The target is a UTRA domain-containing protein from Corynebacterium.

Target sequence: MPRYSTHLKISDTAQIVSVLRLRLMDGEPAMVERLNYPLDVGKHILTFDTDSGSIYRHLLDSGVDIAYSTHTIDAVPANEEDAALLKIQMGAPLLRVRRRAFTLA

Starting binder sequence: MKFPLPPDDNEFVLTPTQLSDNEYVYTFQLKTKDGKFITIRVLVEKGEDGEFDVKVIDEEESEDE

This is the structural model for those sequences.
């Protein structure tokens, strides 16, 4: 069953597809995903049911050539938006994971 | 020659399991290109000054089977 709630936005000015996705565990919000893709990558997301599964796997299956990615990890206090989305108090500690994906072609 | 994908700025924020008044544990997975998972556990300790101390405490690779 779907465990996501997705909001999709296209920016004409920046040529970006933006995804805001809330991941649920046992019906409760556990993770906020803020994803931004260049339009030539993000176009593959526009026809995908983003409530149904892995966006990363869908991009790979669509032929997007991701050569490697880097990740950074830190802890941040929940801001107002995250607190509302995750149903937690402002300032509650969140783990933040940032991912950059690269192509070499 | 490198062509990073701007703006590929993916960010995830996760809620914890709280172990004590100032200790929090997080678990997340990264899917590798070859279909494996890396599961990472992170301990966060909140100090009296409000600063967070972040430590990776476990890292485990598994198959998607």
């Amino acid at each position: 069953m779907p465990r996501y709630s997705t909001h999709l936005k296209i920016s004409d000015t920046a040529q970006i597809v933006s995804v805001l996705r809330l991941r649920l565990m046992d019906g409760e919000p556990a993770m906020v995903e803020r994803l931004n893709y260049p339009l030539d990558v993000g176009k593959h997301i526009l026809t995908f049911d983003t409530d149904s599964g892995s966006i990363y796997r869908h991009l790979l299956d669509s032929g997007v050539d991701i050569a490697y990615s880097t990740h950074t990890i830190d802890a941040v206090p929940a801001n107002e938006e995250d607190a509302a989305l995750l149903k937690i108090q402002m300032g509650a500690p969140l783990l933040r994971v940032r991912r950059r994906a690269f192509t070499l072609a | 020659m490198k062509f990073p994908l701007p703006p590929d700025d993916n960010e995830f924020v996760l809620t914890p399991t709280q172990l004590s008044d100032n200790e929090y544990v997080y678990t997340f997975q990264l899917k590798t290109k070859d279909g494996k998972f890396i599961t990472i556990r992170v301990l966060v300790e909140k100090g009296e000054d409000g600063e967070f101390d972040v430590k990776v405490i476990d890292e485990e690779e598994s198959e998607d089977e």

All structures here are computer models, and every effect on binding is predicted from them rather than measured.

The first trial changes binder Asp9 to Ser, Glu11 to Ala and Phe12 to Trp, and ranks far worse than the starting design. All three lie in the binder's second strand, which pairs with the target's backbone. The acids had formed salt bridges with target Arg100 and Arg98, while Phe12 lay against target Met31, Glu33, Leu35 and Val97. The variant cannot be placed reliably, so lost charge and added bulk are both possible causes.

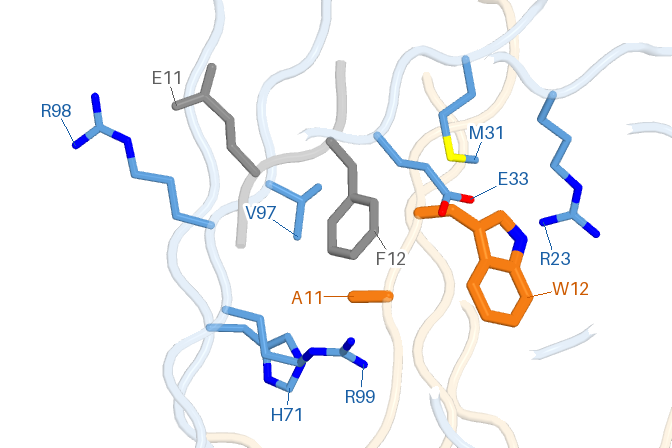
Phe12 to Trp and Glu11 to Ala, overlaid on the earlier pose near target Met31, Val97 and Arg98, with old side chains gray, new ones orange and target residues blue. These views use one predicted model apiece and draw its polar contacts as dashes; the text follows the consensus of the predictions, so the two can differ.

Changing binder Tyr26 to Pro is predicted to be very harmful. From the fourth strand, the tyrosine had hydrogen-bonded to the backbone of target Pro93 and rested on Leu94 and Leu95. No dependable complex emerges, possibly because proline lacks the amide hydrogen that strand pairing uses.

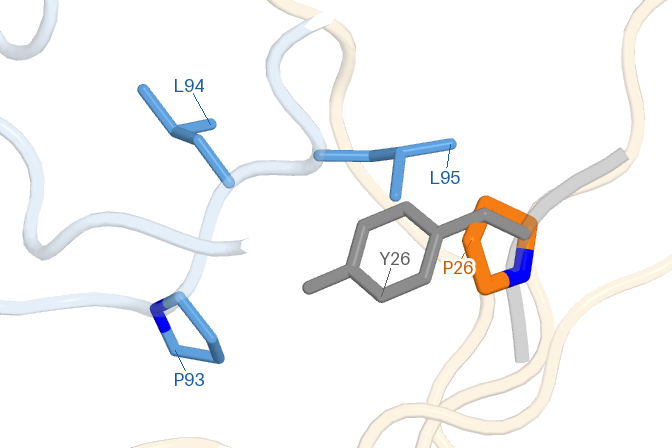
Tyr26 to Pro beside target Pro93, Leu94 and Leu95.

With Tyr26 to Thr, predicted binding is essentially unchanged. Threonine keeps contact with target Leu95 but gives up Leu94 and the hydrogen bond, while binder Pro16 now meets target Pro93. The ring thus appears dispensable, which suggests that proline's trouble lies in the backbone. The starting design remains the incumbent.

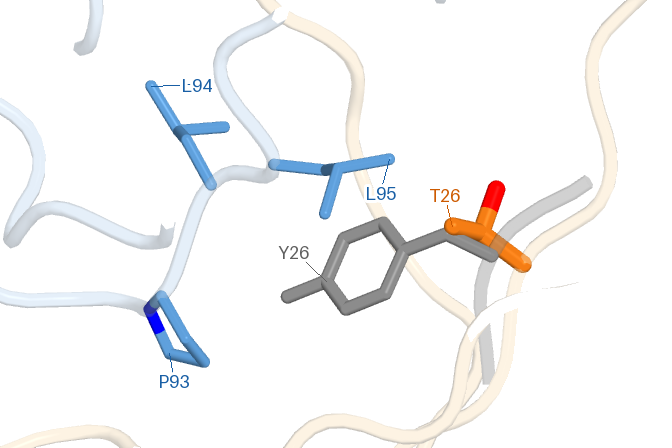
Tyr26 to Thr beside target Pro93, Leu94 and Leu95.

Binder Asp9 to Pro with Phe12 to Tyr is predicted to be harmless, though no improvement, and is not kept. Proline still touches target Arg100 but loses the salt bridge and the hydrogen bond to Asn36. Tyrosine reproduces the phenylalanine's contacts. That salt bridge therefore seems optional.

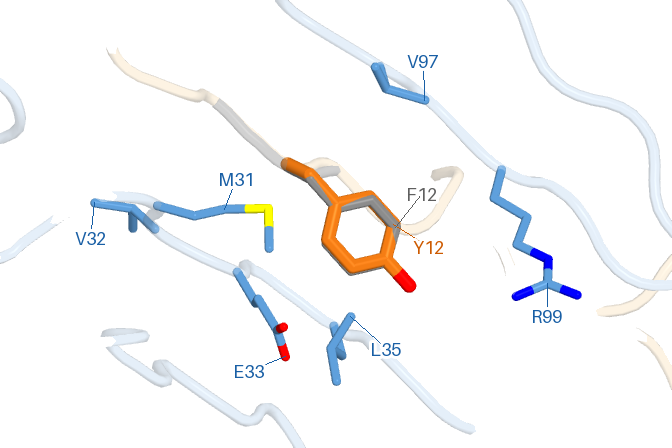
Phe12 to Tyr among target Met31, Glu33, Leu35 and Val97.

The next trial, binder Leu5 to Phe and Val42 to Pro, scores below the incumbent. In the first strand, Leu5 had rested on target Thr103, which phenylalanine only grazes. Pro42 still meets target Leu95, but binder Phe28 shifts from target Ile73 and Leu95 toward Met31. A proline in the fifth strand may distort the binder's sheet, although the two changes cannot be separated.

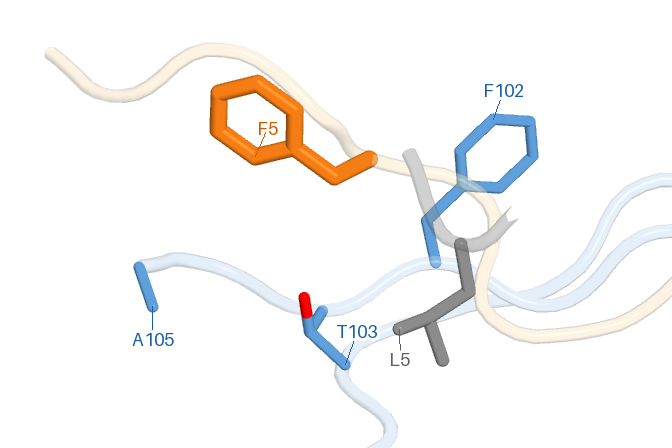
Leu5 to Phe near target Phe102, Thr103 and Ala105, with the old binder overlaid on the new pose.

Shortening binder Leu14 to Ala is expected to hurt. This second-strand residue keeps its backbone hydrogen bond with target Leu95 and its contact with Met31, but no longer lies against Leu95. Binder Thr15 also loses a hydrogen bond to target Ala30. A methyl group is probably too small to cover this hydrophobic patch.

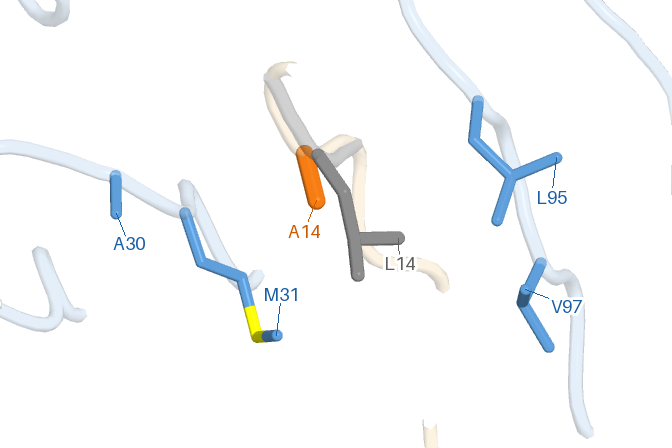
Leu14 to Ala near target Met31 and Leu95.

Binder Asp8 to Thr ranks better and gives a new incumbent. In the loop before the second strand, aspartate had touched target Ala101 and hydrogen-bonded to its backbone. Threonine does both, adds a backbone-to-backbone bond there and reaches target Tyr37. Farther off, binder Lys31 gains contact with target Tyr56 and a hydrogen bond to Arg99. The benefit may come from a better-seated loop as much as from the side chain itself.

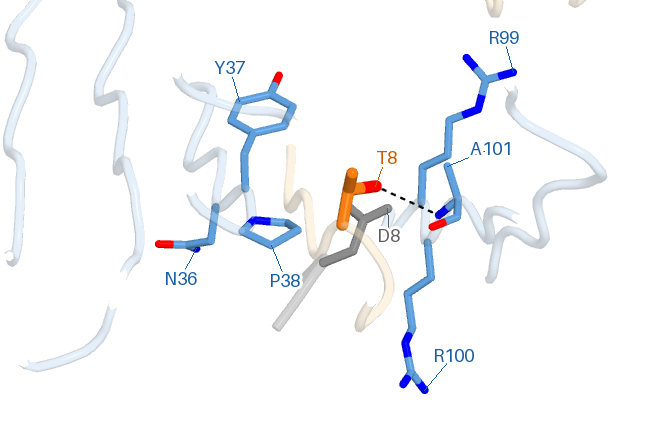
Asp8 to Thr near target Tyr37 and Ala101.

Predicted binding is greatly reduced by binder Leu30 to Ala. The leucine extends from the fourth strand onto target His71 and Arg99, whereas alanine just brushes His71. Nearby, binder Lys31 and Lys33 lose hydrogen bonds to target Arg99 and Ile66. Leucine's bulk seems to anchor this whole stretch.

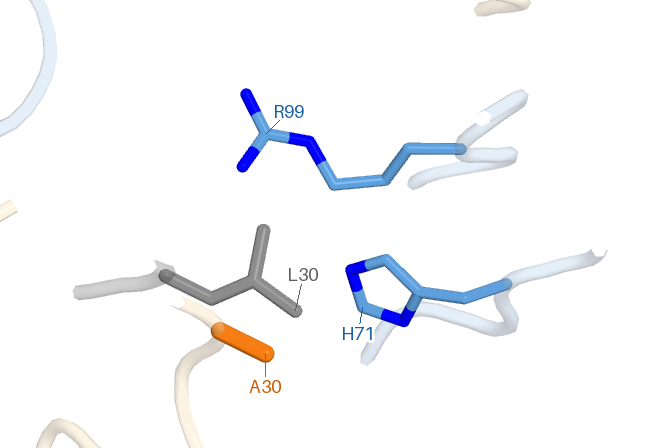
Leu30 to Ala near target His71 and Arg99.

A trial combining binder Leu5 to Phe, Pro7 to Leu and Val13 to Leu scores above the incumbent and replaces it. Pro7 had touched only target Phe102. Leu7 also reaches Val41, Ile66 and Thr103, and forms a backbone hydrogen bond with Ala101. Phe5 makes little contact, and Leu13 keeps valine's contacts with target Leu94 and Arg96, retaining the backbone bond to Val32 without lying against it. The new hydrophobic contacts make Leu7 a plausible contributor, but no variant isolates it.

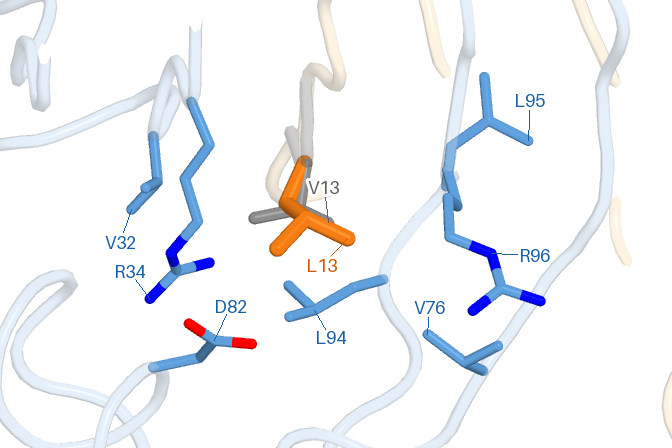
Val13 to Leu near target Val32, Leu94 and Arg96.

Binder Phe12 to Tyr, now alone, ranks level with the incumbent and is not kept. Either ring lies among target Met31, Glu33, Leu35 and Val97, with the same backbone bond to Val97. The site apparently has room for a hydroxyl but offers it no useful partner.

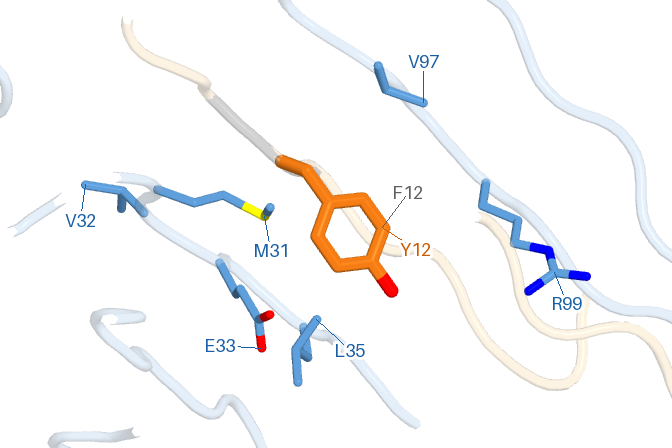
Phe12 to Tyr near target Met31, Glu33, Leu35 and Val97.

Together, binder Leu13 to Ser and Tyr24 to Asn are expected to hurt severely. Leu13 had covered target Leu94 and Arg96, and Tyr24, in the fourth strand, had rested on target Pro93. The variant has no convincing binding position. Smaller polar groups probably cover this largely nonpolar surface poorly, though either change could dominate.

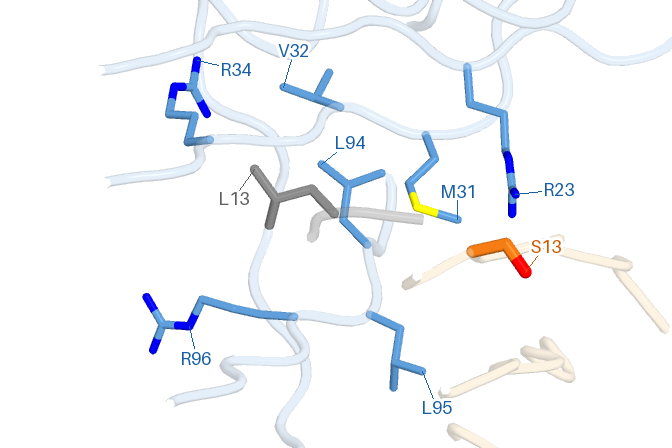
Leu13 to Ser, overlaid on the earlier pose near target Val32, Leu94 and Arg96.

Binder Asp9 to Ser, Glu11 to Arg and Tyr26 to Thr rank worse as a set. Serine loses the hydrogen bonds to target Asn36 and the salt bridge that Asp9 now makes with Arg98. Arg11 keeps the backbone bond to target Arg34 but leaves Arg96, and Thr26 again touches only Leu95. Since threonine was tolerated earlier, suspicion falls on removing two acids and adding a positive charge beside the target's arginines.

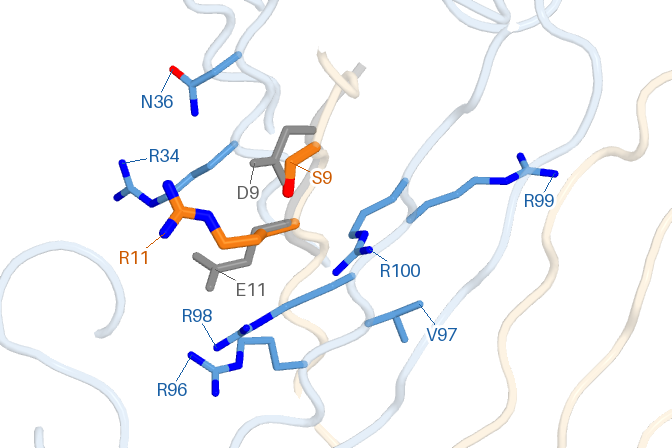
Asp9 to Ser and Glu11 to Arg near target Arg34, Arg96, Arg98 and Arg100.

Enlarging binder Leu14 to Phe is predicted to be harmful. The ring keeps target Met31 and reaches Val97 but no longer lies against Leu95, and binder Thr15 loses target Ile88. Alanine forfeited the same Leu95 contact, so the site seems to need leucine's particular size and shape.

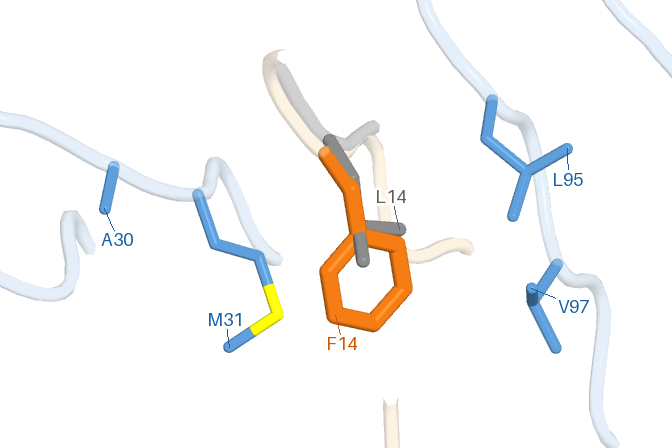
Leu14 to Phe near target Met31, Leu95 and Val97.

With binder Lys31 to Arg and Phe52 to Lys, predicted binding is reduced. Arg31 keeps the backbone's bond to target Arg99 and gains Tyr56 and Arg57, but brings its positive charge close to the latter. In the sixth strand, Phe52 had covered target Ala75, Val76, Pro77 and Pro93, a patch that lysine scarcely engages. Binder Val54 also loses its contacts. Repulsion and lost hydrophobic cover may both contribute.

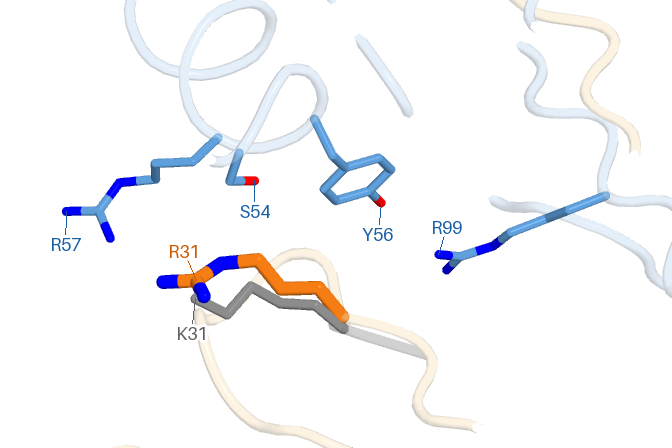
Lys31 to Arg near target Tyr56, Arg57 and Arg99.

Changing binder Leu13 to His and Leu14 to Val scores far below the incumbent. The leucines had covered target Leu94, Arg96, Met31 and Leu95, and the variant yields no trustworthy pose. A more polar residue at 13 and a shorter one at 14 may each weaken this central strand's grip.

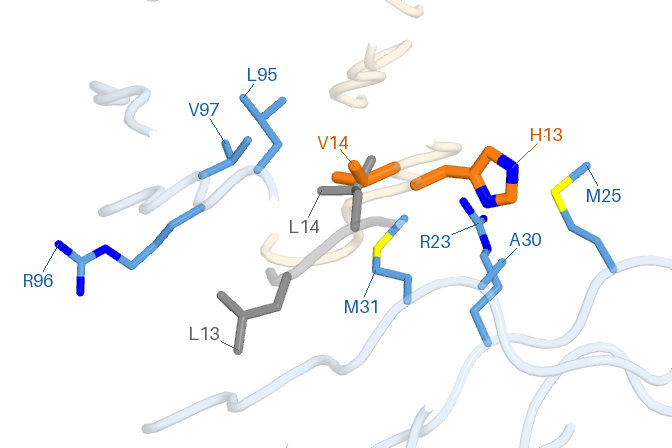
Leu13 to His and Leu14 to Val, overlaid on the earlier pose near target Met31, Leu95 and Arg96.

Binder Thr8 to Asp with Lys31 to Pro is predicted to be helpful, and the pair is carried forward. The restored aspartate retains target Tyr37 and Ala101 but loses threonine's backbone-to-backbone bond. Pro31 rests on target Tyr56, still hydrogen-bonds to Arg99 through its backbone, and removes a positive charge near Arg57. The binder's N-terminus also gains contacts, with Phe3 pairing with target Ala105. Neither change can be credited alone, but threonine's earlier advantage may depend on its surroundings.

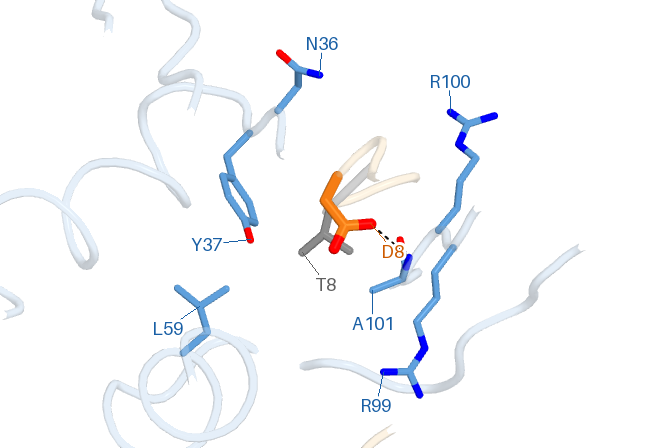
Thr8 to Asp near target Tyr37 and Ala101.

Binder Val56 to Tyr leaves predicted binding about the same, and the incumbent stands. The sixth-strand valine only skims target Ile73, and tyrosine finds no lasting partner. Small gains and losses elsewhere appear to cancel.

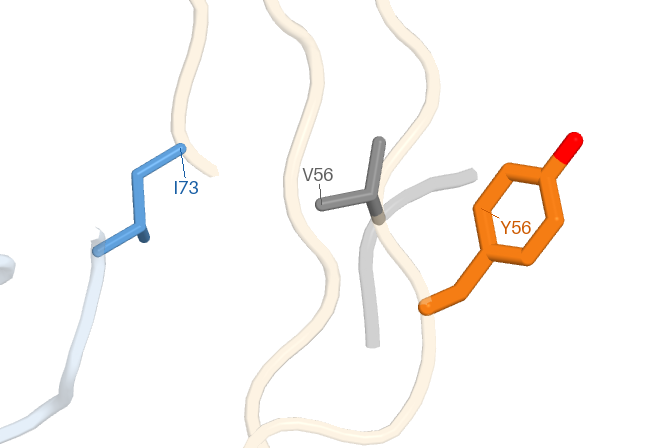
Val56 to Tyr near target Ile73.

The best design ranks far better than the start and has a confidently modelled interface. It carries Leu5 to Phe, Pro7 to Leu, Val13 to Leu and Lys31 to Pro, with position 8 back at Asp.

Final binder sequence: MKFPFPLDDNEFLLTPTQLSDNEYVYTFQLPTKDGKFITIRVLVEKGEDGEFDVKVIDEEESEDE

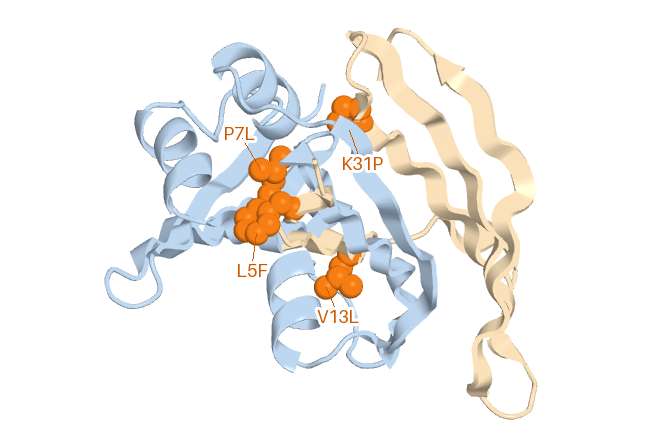
The final complex, with the target pale blue, the binder pale orange and side chains that differ from the start as orange spheres.

For this target, the predictions favor a binder whose residues 9 to 15 pair with the target backbone along Ala30 to Asn36 and Leu95 to Arg99, with the N-terminal segment continuing along Ala101 to Ala105. On the binder, they favor Phe or Tyr at 12, Leu at 14 against target Met31 and Leu95, and Leu at 30 against target His71 and Arg99. Evidence from combined changes also supports aliphatic side chains at 7 and 13, aromatic ones at 24 and 52, an acid at 11 facing the target's arginines, and an uncharged residue at 31. Positions 8, 9 and 56 allow some variation, and 26 accepts Tyr or Thr.

The predictions argue against shrinking Leu14 or Leu30, enlarging Leu14, and placing proline at 26 or possibly 42, although proline is accommodated at 9 and 31. Less conclusively, they disfavor polar groups on the hydrophobic patches and positive charge beside the target's arginines.